The starting design was a 67-residue minibinder that lay against dihydrofolate reductase from a Bacteroidota bacterium, meeting it with one strand and one helix.

Target sequence: MLIIISAIGSNHIIGNGDGLPWHIPSEYDQFLGYVKDQTVLMGRRSYEIFKSDMLPKRMVVVSRSIKTDQASVLPSLPEALAYSKKFPEDVFICGGQSVYEESLQYADYMYLSFIKGEHQGNVFFPEFNKGEWSVELKEEHDEFVFVIYKRK

Starting binder sequence: QEVLNFRSSNFKEAFKQFQKFYERAIARGNSSELKSLYYETERAAKNGDYSEMRRLIVRFLRLRSKQ

In silico complex, binder last:
């Protein structure tokens, strides 16, 4: 399965260029738990932000420029998806903005945390047509609402 | 069609809501895999491992969606 996973602020923000604009350990631990032992797929900036905290079975990075032996680096999203589909694990798309925008058309599920309160940022989650998605799970937390969307 | 909805701060109630959801699911047809996931989820809840319980609920929902 191809799964978008993201935390989204009230203005559709997902980051400020350097990381998350909020500090919610319970949400972050939930994210780490979902991606554990799975394939994670992300852009270069998200890889730099999250790589040391994750315990994936496989790390895939969309980039034309980085070189690392800590991840499989592919030059485009289509190539990264094709590579990731060779393996039985779910593929979690962990951002950033351009990777979310391009992957939205392919995703089977979205695991979204809607962060309560106001935050500032300059990186945004793409708009999506809610009519194309069904809600399977809604879980209320003190600082966020977690929602699982399935594509119709 | 059916949305599983609960508060994370009330894990006992969350498992009860999932149990009711499961009972309705097996009334319409069920697989041995769904049943096995339910009992794993129940074990996690009884052990107080509520992070694992929530993760197993999500796996149940995904498996049920495949039918």
């Amino acid at each position: 399965m191809l799964i978008i996973i993201s935390a989204i602020g009230s203005n559709h923000i997902i980051g400020n260029g350097d990381g998350l604009p909020w500090h919610i350990p319970s949400e972050y631990d939930q994210f780490l738990g979902y991606v554990k032992d799975q394939t994670v797929l992300m852009g270069r900036r998200s890889y730099e932000i999250f790589k040391s905290d994750m315990l994936p079975k496989r790390m895939v990075v969309v980039s034309r420029s980085i070189k690392t032996d800590q991840a499989s680096v592919l030059p485009s999203l289509p190539e990264a998806l094709a590579y990731s589909k060779k393996f039985p694990e779910d593929v979690f798309i962990c951002g950033g903005q351009s990777v979310y925008e391009e992957s939205l058309q392919y995703a089977d599920y979205m695991y979204l945390s809607f962060i309560k309160g106001e935050h500032q940022g300059n990186v945004f989650f793409p708009e999506f047509n809610k009519g194309e998605w069904s809600v399977e799970l809604k879980e209320e937390h003190d600082e966020f609402v977690f929602v699982i969307y399935k594509r119709k | 069609q059916e949305v599983l909805n609960f508060r994370s701060s009330n894990f006992k109630e969350a498992f009860k809501q999932f149990q009711k959801f499961y009972e309705r699911a097996i009334a319409r047809g069920n697989s041995s895999e769904l049943k096995s996931l339910y009992y794993e989820t129940e074990r996690a809840a009884k052990n107080g491992d509520y992070s694992e319980m929530r993760r197993l609920i999500v796996r149940f929902l995904r498996l049920r969606s495949k039918q």

All structures and outcomes were computed rather than measured, with each effect resting on a prediction model's score for the interface.

The binder's first strand and adjoining loop paired with a target strand, through backbone hydrogen bonds from Leu4, Phe6 and Ser8 to target Glu136, Lys138 and Glu140. On the binder's third helix, Val58 sat against target Tyr34, Tyr111 and Ile148, and Leu61 against target Leu137. Flanking these nonpolar contacts, binder Arg54 and Arg62 formed salt bridges with target Glu139 and Asp90, respectively. Each design was built on, and compared with, the best so far, here called the reference.

## Design 1: p.Leu61Ile

The change p.Leu61Ile left the ranking about the same, and the starting design remained the reference. From the third helix, isoleucine kept leucine's contact with target Leu137 and also reached Glu136, suggesting that either branched shape could cover this patch.

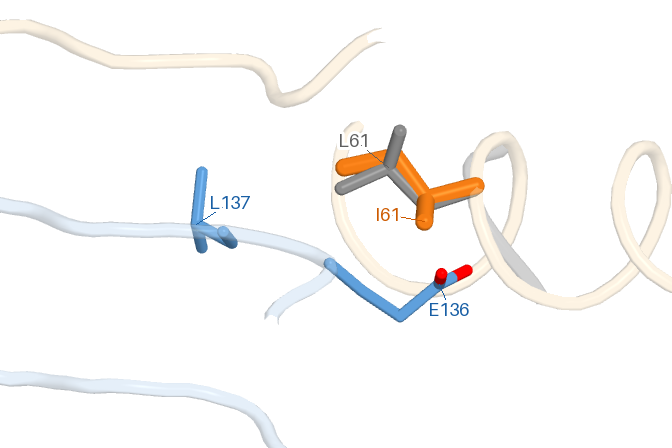
Binder p.Leu61Ile beside target Glu136 and Leu137, with the old side chain gray, the new one orange and target residues blue. Here and below, any dashes link polar atoms that lie close in one sampled model; only those that persist from model to model count as bonds in the text.

## Design 2: p.Arg55Met

With p.Arg55Met, the design ranked better and became the reference. Arginine at this helix position had only grazed target Gly33, whereas methionine lay against both Gly33 and Tyr34. A flexible, uncharged side chain probably suited the aromatic ring and the open surface beside glycine. Binder Arg62 also exchanged its salt bridge to target Asp90 for one to Glu136 and gained a hydrogen bond to Tyr111.

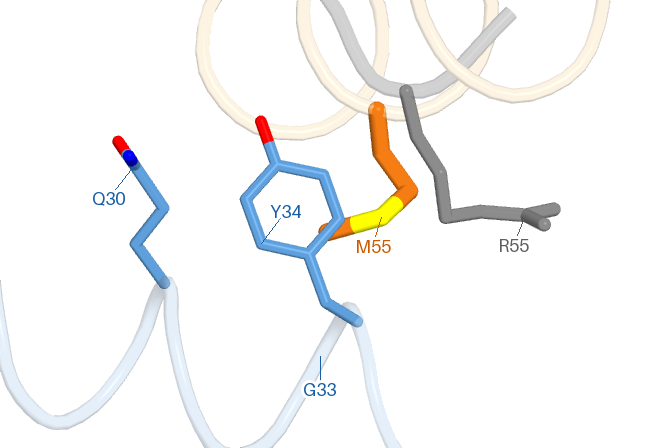
Binder p.Arg55Met with target Gln30, Gly33 and Tyr34.

## Design 3: p.Ile57Gln

The p.Ile57Gln design was far inferior by the score. Isoleucine had made only marginal contact with target Leu137, yet the variant could not be placed reliably. The contacts did not explain this, although a polar residue may have disturbed the third helix's packing within the binder.

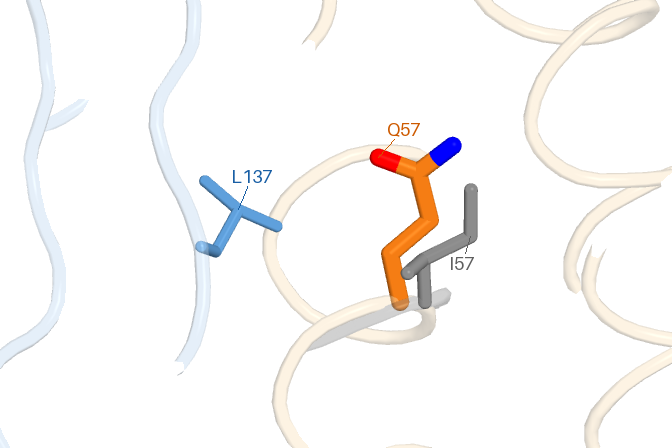
Binder p.Ile57Gln near target Leu137.

## Design 4: p.Arg62Lys

The change p.Arg62Lys was expected to hurt. Arginine had rested on target Tyr109 and Tyr111, hydrogen-bonded to the latter and paired with Glu136; with lysine, the binder's placement became uncertain. Positive charge alone seemed insufficient, perhaps because lysine lacks arginine's flat guanidinium group, which can donate hydrogen bonds over a wider span.

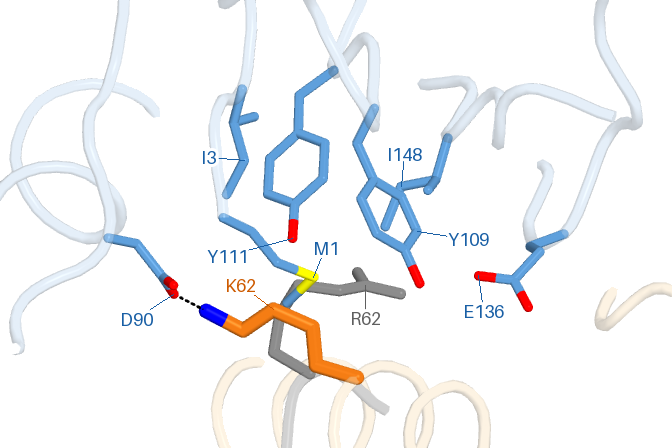
Binder p.Arg62Lys among target residues including Asp90, Tyr109, Tyr111 and Glu136.

## Design 5: p.Val3Thr

Introducing p.Val3Thr was predicted to stabilize the complex greatly, and this design became the reference. In the loop before the binder's first strand, threonine preserved valine's contact with target Val135 and added a hydrogen bond to that residue's backbone. A hydroxyl on a side chain of similar shape plausibly secured the end of the strand pairing, at least in this sequence context.

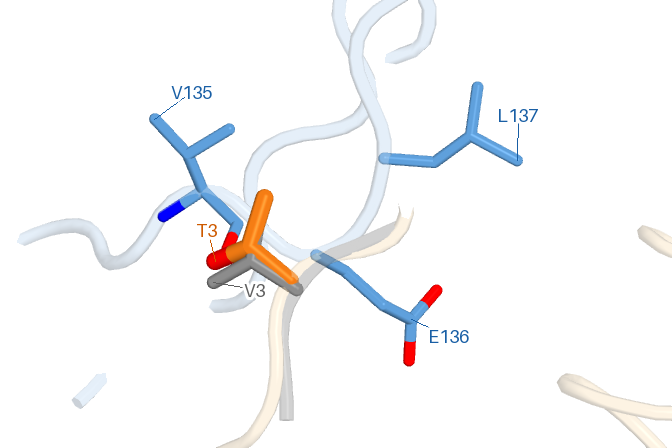
Binder p.Val3Thr alongside target Val135, Glu136 and Leu137.

## Design 6: p.Leu4Glu, p.Phe6Gln, p.Lys66Tyr

Together, p.Leu4Glu, p.Phe6Gln and p.Lys66Tyr ranked far worse. Binder Leu4 and Phe6 had both covered target Leu137, while Lys66 had touched target Met1 and formed a salt bridge with Asp90. No dependable arrangement emerged for the variant. Making two strand residues polar may have removed nonpolar cover, but no single change could be blamed.

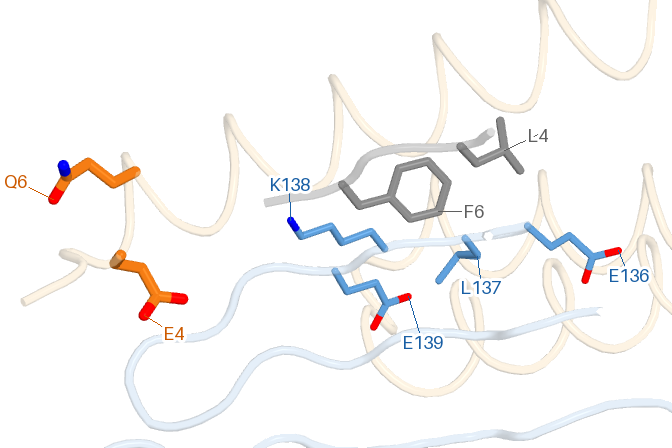
Binder p.Phe6Gln and p.Leu4Glu, overlaid on the earlier design's pose, beside target Glu136 to Glu139.

## Design 7: p.Lys66Gln

On its own, p.Lys66Gln was predicted to destabilize the complex severely. Near the end of the third helix, glutamine lost lysine's salt bridge to target Asp90 and scarcely reached Met1. Binder Arg62 returned to target Asp90, giving up its bonds to Tyr111 and Glu136. The penalty may have reflected this wider rearrangement more than a need for lysine itself.

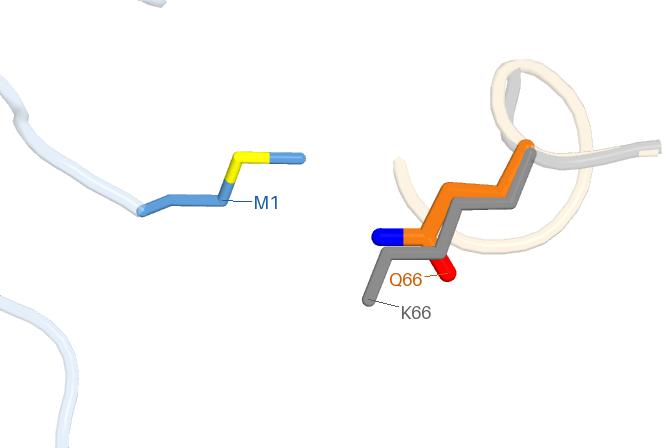
Binder p.Lys66Gln near target Met1, with the old binder overlaid on the new pose.

## Design 8: p.Asn5Thr, p.Phe6Tyr, p.Ser8Val

The combination of p.Asn5Thr, p.Phe6Tyr and p.Ser8Val was superior by the score, and all three entered the reference. On the binder strand, Thr5 settled against target Lys138, which asparagine had only brushed. Tyr6 retained phenylalanine's backbone bonds and its contacts with target Leu137 and Glu139, adding a hydrogen bond to Glu139.

In the following loop, Val8 gave up serine's side-chain bond to the target Glu140 backbone but touched Glu139 as well as His141. Binder Arg54 also gained a hydrogen bond to His141. A closer side-chain fit along the paired strands probably contributed, though the individual changes were not separated.

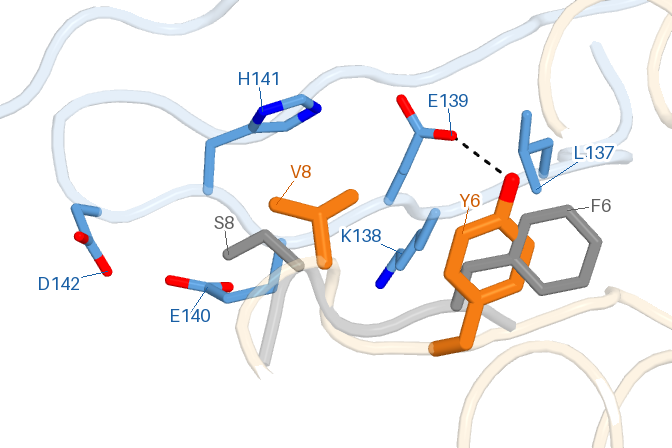
Binder p.Phe6Tyr and p.Ser8Val along target Leu137 to Asp142.

## Design 9: p.Tyr6Gln

The design carrying p.Tyr6Gln ranked far worse. Tyrosine had lain across target Leu137 and Glu139, and without it the binder had no convincing position. Glutamine can also form hydrogen bonds, so the missing aromatic surface was the likelier cause.

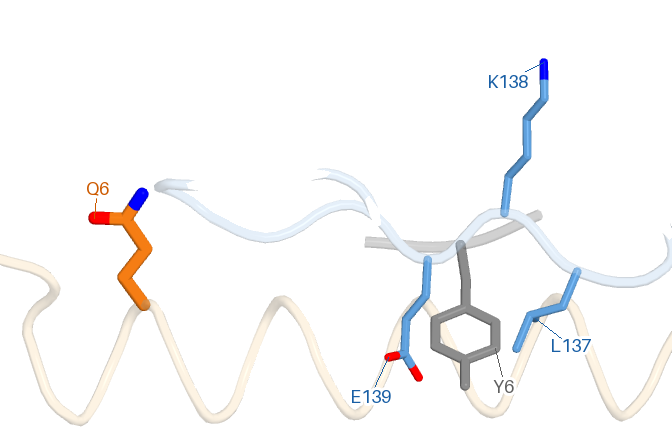
Binder p.Tyr6Gln, overlaid on the earlier design's pose, with target Leu137, Lys138 and Glu139.

## Design 10: p.Lys66Ala

Shortening a side chain through p.Lys66Ala made no appreciable difference to the score and was not carried forward. In this reference, lysine only skimmed target Met1, and alanine made no lasting contact. The salt bridge to target Asp90 was already absent, which may explain the contrast with the earlier glutamine change.

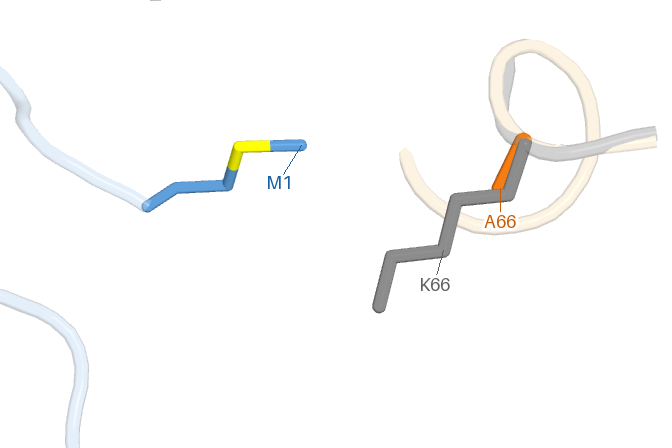
Binder p.Lys66Ala near target Met1.

## Design 11: p.Arg62Met

By the score, p.Arg62Met was inferior to the reference. Methionine lay against target Met1, Tyr109 and Tyr111 but could supply neither arginine's salt bridge to Asp90 nor its hydrogen bond to Tyr111. Taken with the lysine result, this suggested that the site favored arginine's combination of packing, charge and hydrogen bonding.

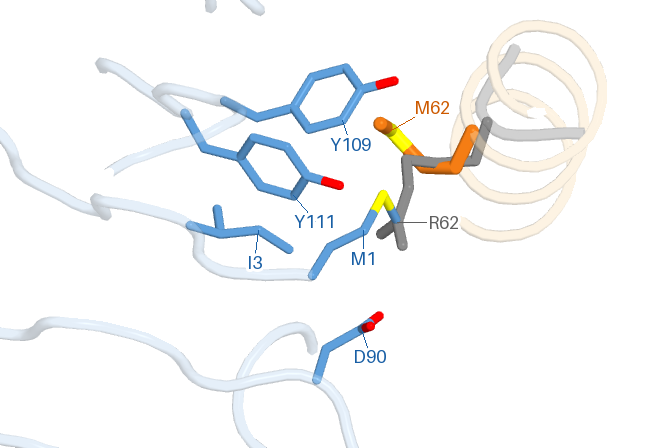
Binder p.Arg62Met with target Met1, Ile3, Asp90, Tyr109 and Tyr111.

## Design 12: p.Ser65His

The p.Ser65His design ranked about level with the reference, which was retained. Near the helix end, histidine kept serine's hydrogen bond to target Glu136 and its contact with Lys150. Additional packing against Glu136, and a new salt bridge to it from binder Arg64, brought no evident benefit.

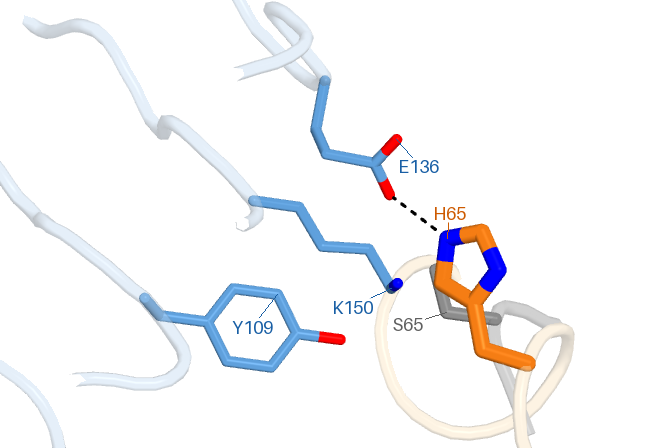
Binder p.Ser65His beside target Tyr109, Glu136 and Lys150.

## Design 13: p.Thr3Val, p.Lys16Glu, p.Ser65Asn

Jointly, p.Thr3Val, p.Lys16Glu and p.Ser65Asn were expected neither to help nor to hurt, and none was kept. Binder Val3 lost the hydrogen bond to target Val135 and the contact with Leu137. Position 16, on the first helix, stayed clear of the target, while binder Asn65 added a hydrogen bond to target Tyr109. Given threonine's earlier advantage, gains elsewhere may have offset its removal, or it may have mattered less in this reference.

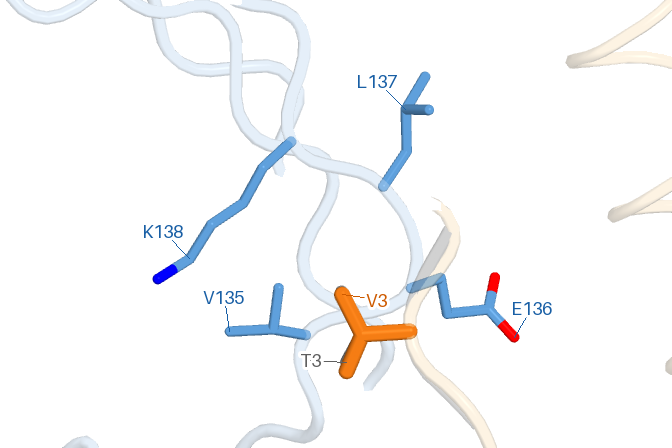
Binder p.Thr3Val alongside target Val135 to Lys138.

## Design 14: p.Leu4Met, p.Ser9Asn, p.Leu61Met

A large destabilization of the complex was predicted for p.Leu4Met, p.Ser9Asn and p.Leu61Met. Binder Met4 preserved leucine's strand contacts, and loop residue 9 still hardly reached target Asp142. Binder Met61 touched target Glu136 instead of Leu137, which also lost contact with binder Thr3. Poorer coverage of Leu137 may have contributed, although these modest shifts did not fully explain so large an effect.

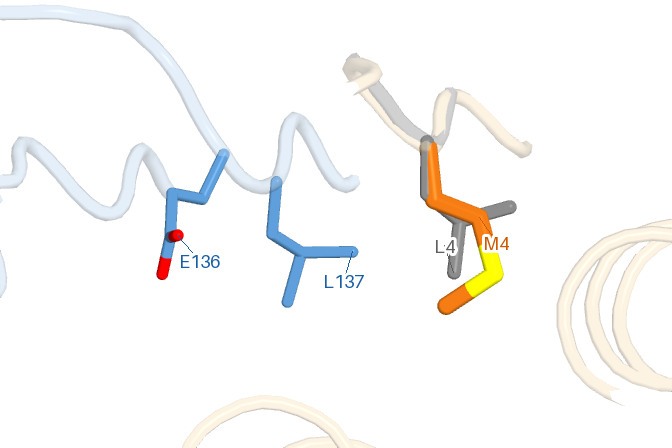
Binder p.Leu4Met beside target Glu136 and Leu137.

## Design 15: p.Tyr6Met, p.Arg54Glu, p.Val58Pro

The design combining p.Tyr6Met, p.Arg54Glu and p.Val58Pro ranked far worse. Binder Met6 lost tyrosine's contact with target Leu137 and its hydrogen bond to Glu139. Binder Glu54 put a negative charge beside that same glutamate, and Pro58 lacked valine's contact with target Tyr111. Proline also tends to disrupt helices, so each change was a plausible contributor.

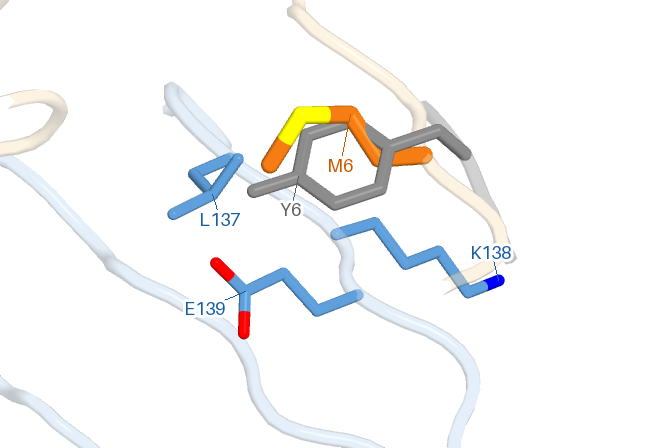
Binder p.Tyr6Met with target Leu137, Lys138 and Glu139.

## Design 16: p.Leu4Asp, p.Tyr6Lys, p.Arg7Asn

The changes p.Leu4Asp, p.Tyr6Lys and p.Arg7Asn were together expected to hurt greatly. Binder Leu4 and Tyr6 had shielded target Leu137, and Arg7 had leaned on target Glu140; the variant yielded no trustworthy complex. Lost nonpolar surface and the low strand propensity of aspartate and asparagine could both have undermined the pairing.

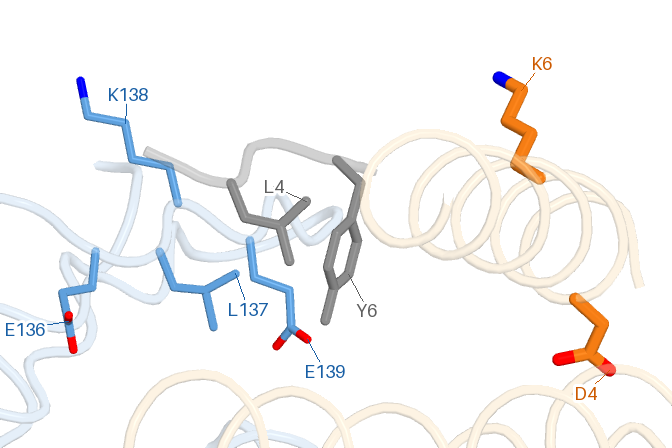
Binder p.Tyr6Lys and p.Leu4Asp, overlaid on the earlier design's pose, beside target Glu136 to Glu139.

## Design 17: p.Arg54Glu

Tested alone, p.Arg54Glu ranked worse. Glutamate on the binder helix kept a hydrogen bond to target Gln30 and gained one to Tyr34, but lost the bond to His141. The salt bridge with target Glu139 gave way to two neighboring negative charges, whose repulsion probably outweighed the new contacts.

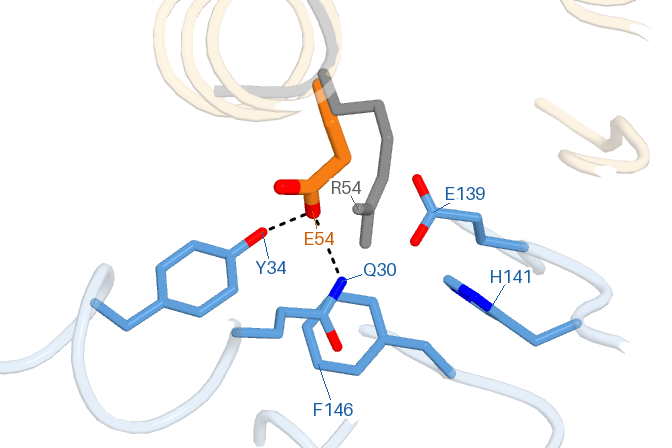
Binder p.Arg54Glu among target Gln30, Tyr34, Glu139, His141 and Phe146.

## Design 18: p.Tyr6Glu

The change p.Tyr6Glu was predicted to destabilize the complex strongly. As with glutamine at this strand position, the binder could not be located with confidence. Loss of the ring over target Leu137 and Glu139 was the likely common cause, possibly compounded here by repulsion from Glu139.

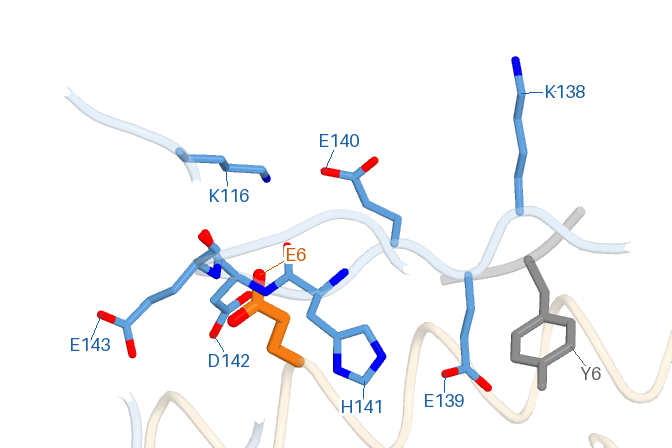
Binder p.Tyr6Glu, overlaid on the earlier design's pose, near target Lys116 and Lys138 to Glu143.

## Design 19: p.Thr3Phe, p.Val8His, p.Met55Trp

With p.Thr3Phe, p.Val8His and p.Met55Trp, the design was far inferior by the score. Binder Phe3 touched target Val135, Glu136 and Lys138 but lost threonine's hydrogen bond and its contact with Leu137. Binder His8 kept valine's contacts, and Trp55 reached target Gly33 as well as Tyr34. Elsewhere, binder Arg54 lost its bond to target His141, and Val58 parted from target Tyr111. The three larger side chains may collectively have disturbed the fit.

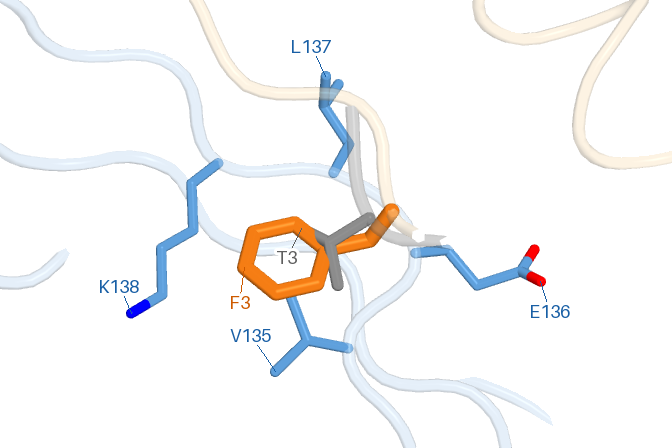
Binder p.Thr3Phe alongside target Val135 to Lys138.

## The final design and the target's preferences

Design 8 was the best overall and ranked far better than the start. It carried p.Val3Thr, p.Asn5Thr, p.Phe6Tyr, p.Ser8Val and p.Arg55Met, and its interface was predicted with confidence.

Final binder sequence: QETLTYRVSNFKEAFKQFQKFYERAIARGNSSELKSLYYETERAAKNGDYSEMRMLIVRFLRLRSKQ

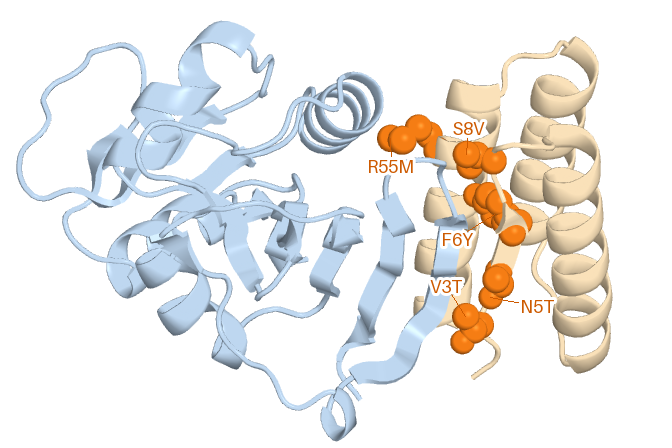
The whole final complex, with the target pale blue, the binder pale orange and side chains that differ from the start as orange spheres.

The predictions favored a binder that paired its backbone with target Glu136, Lys138 and Glu140 while covering Leu137. The clearest side-chain preference was for an aromatic ring at binder position 6. Threonine was favored at position 3, where it bonded to the target backbone. Leu4, Thr5 and Val8 completed this surface, although they were only ever changed in combinations.

On the binder helix, the predictions favored methionine at position 55 against target Tyr34, and arginines at 54 and 62 facing target Glu139 and Asp90. Binder Val58 occupied the nonpolar patch between them, and leucine or isoleucine served at 61. Position 65 tolerated another polar residue, whereas the importance of Lys66 appeared to depend on context. The changes to avoid, by these predictions, were glutamine or glutamate in place of the ring at 6, an acid at 54, lysine or methionine at 62, and glutamine at 57 or at a salt-bridged position 66.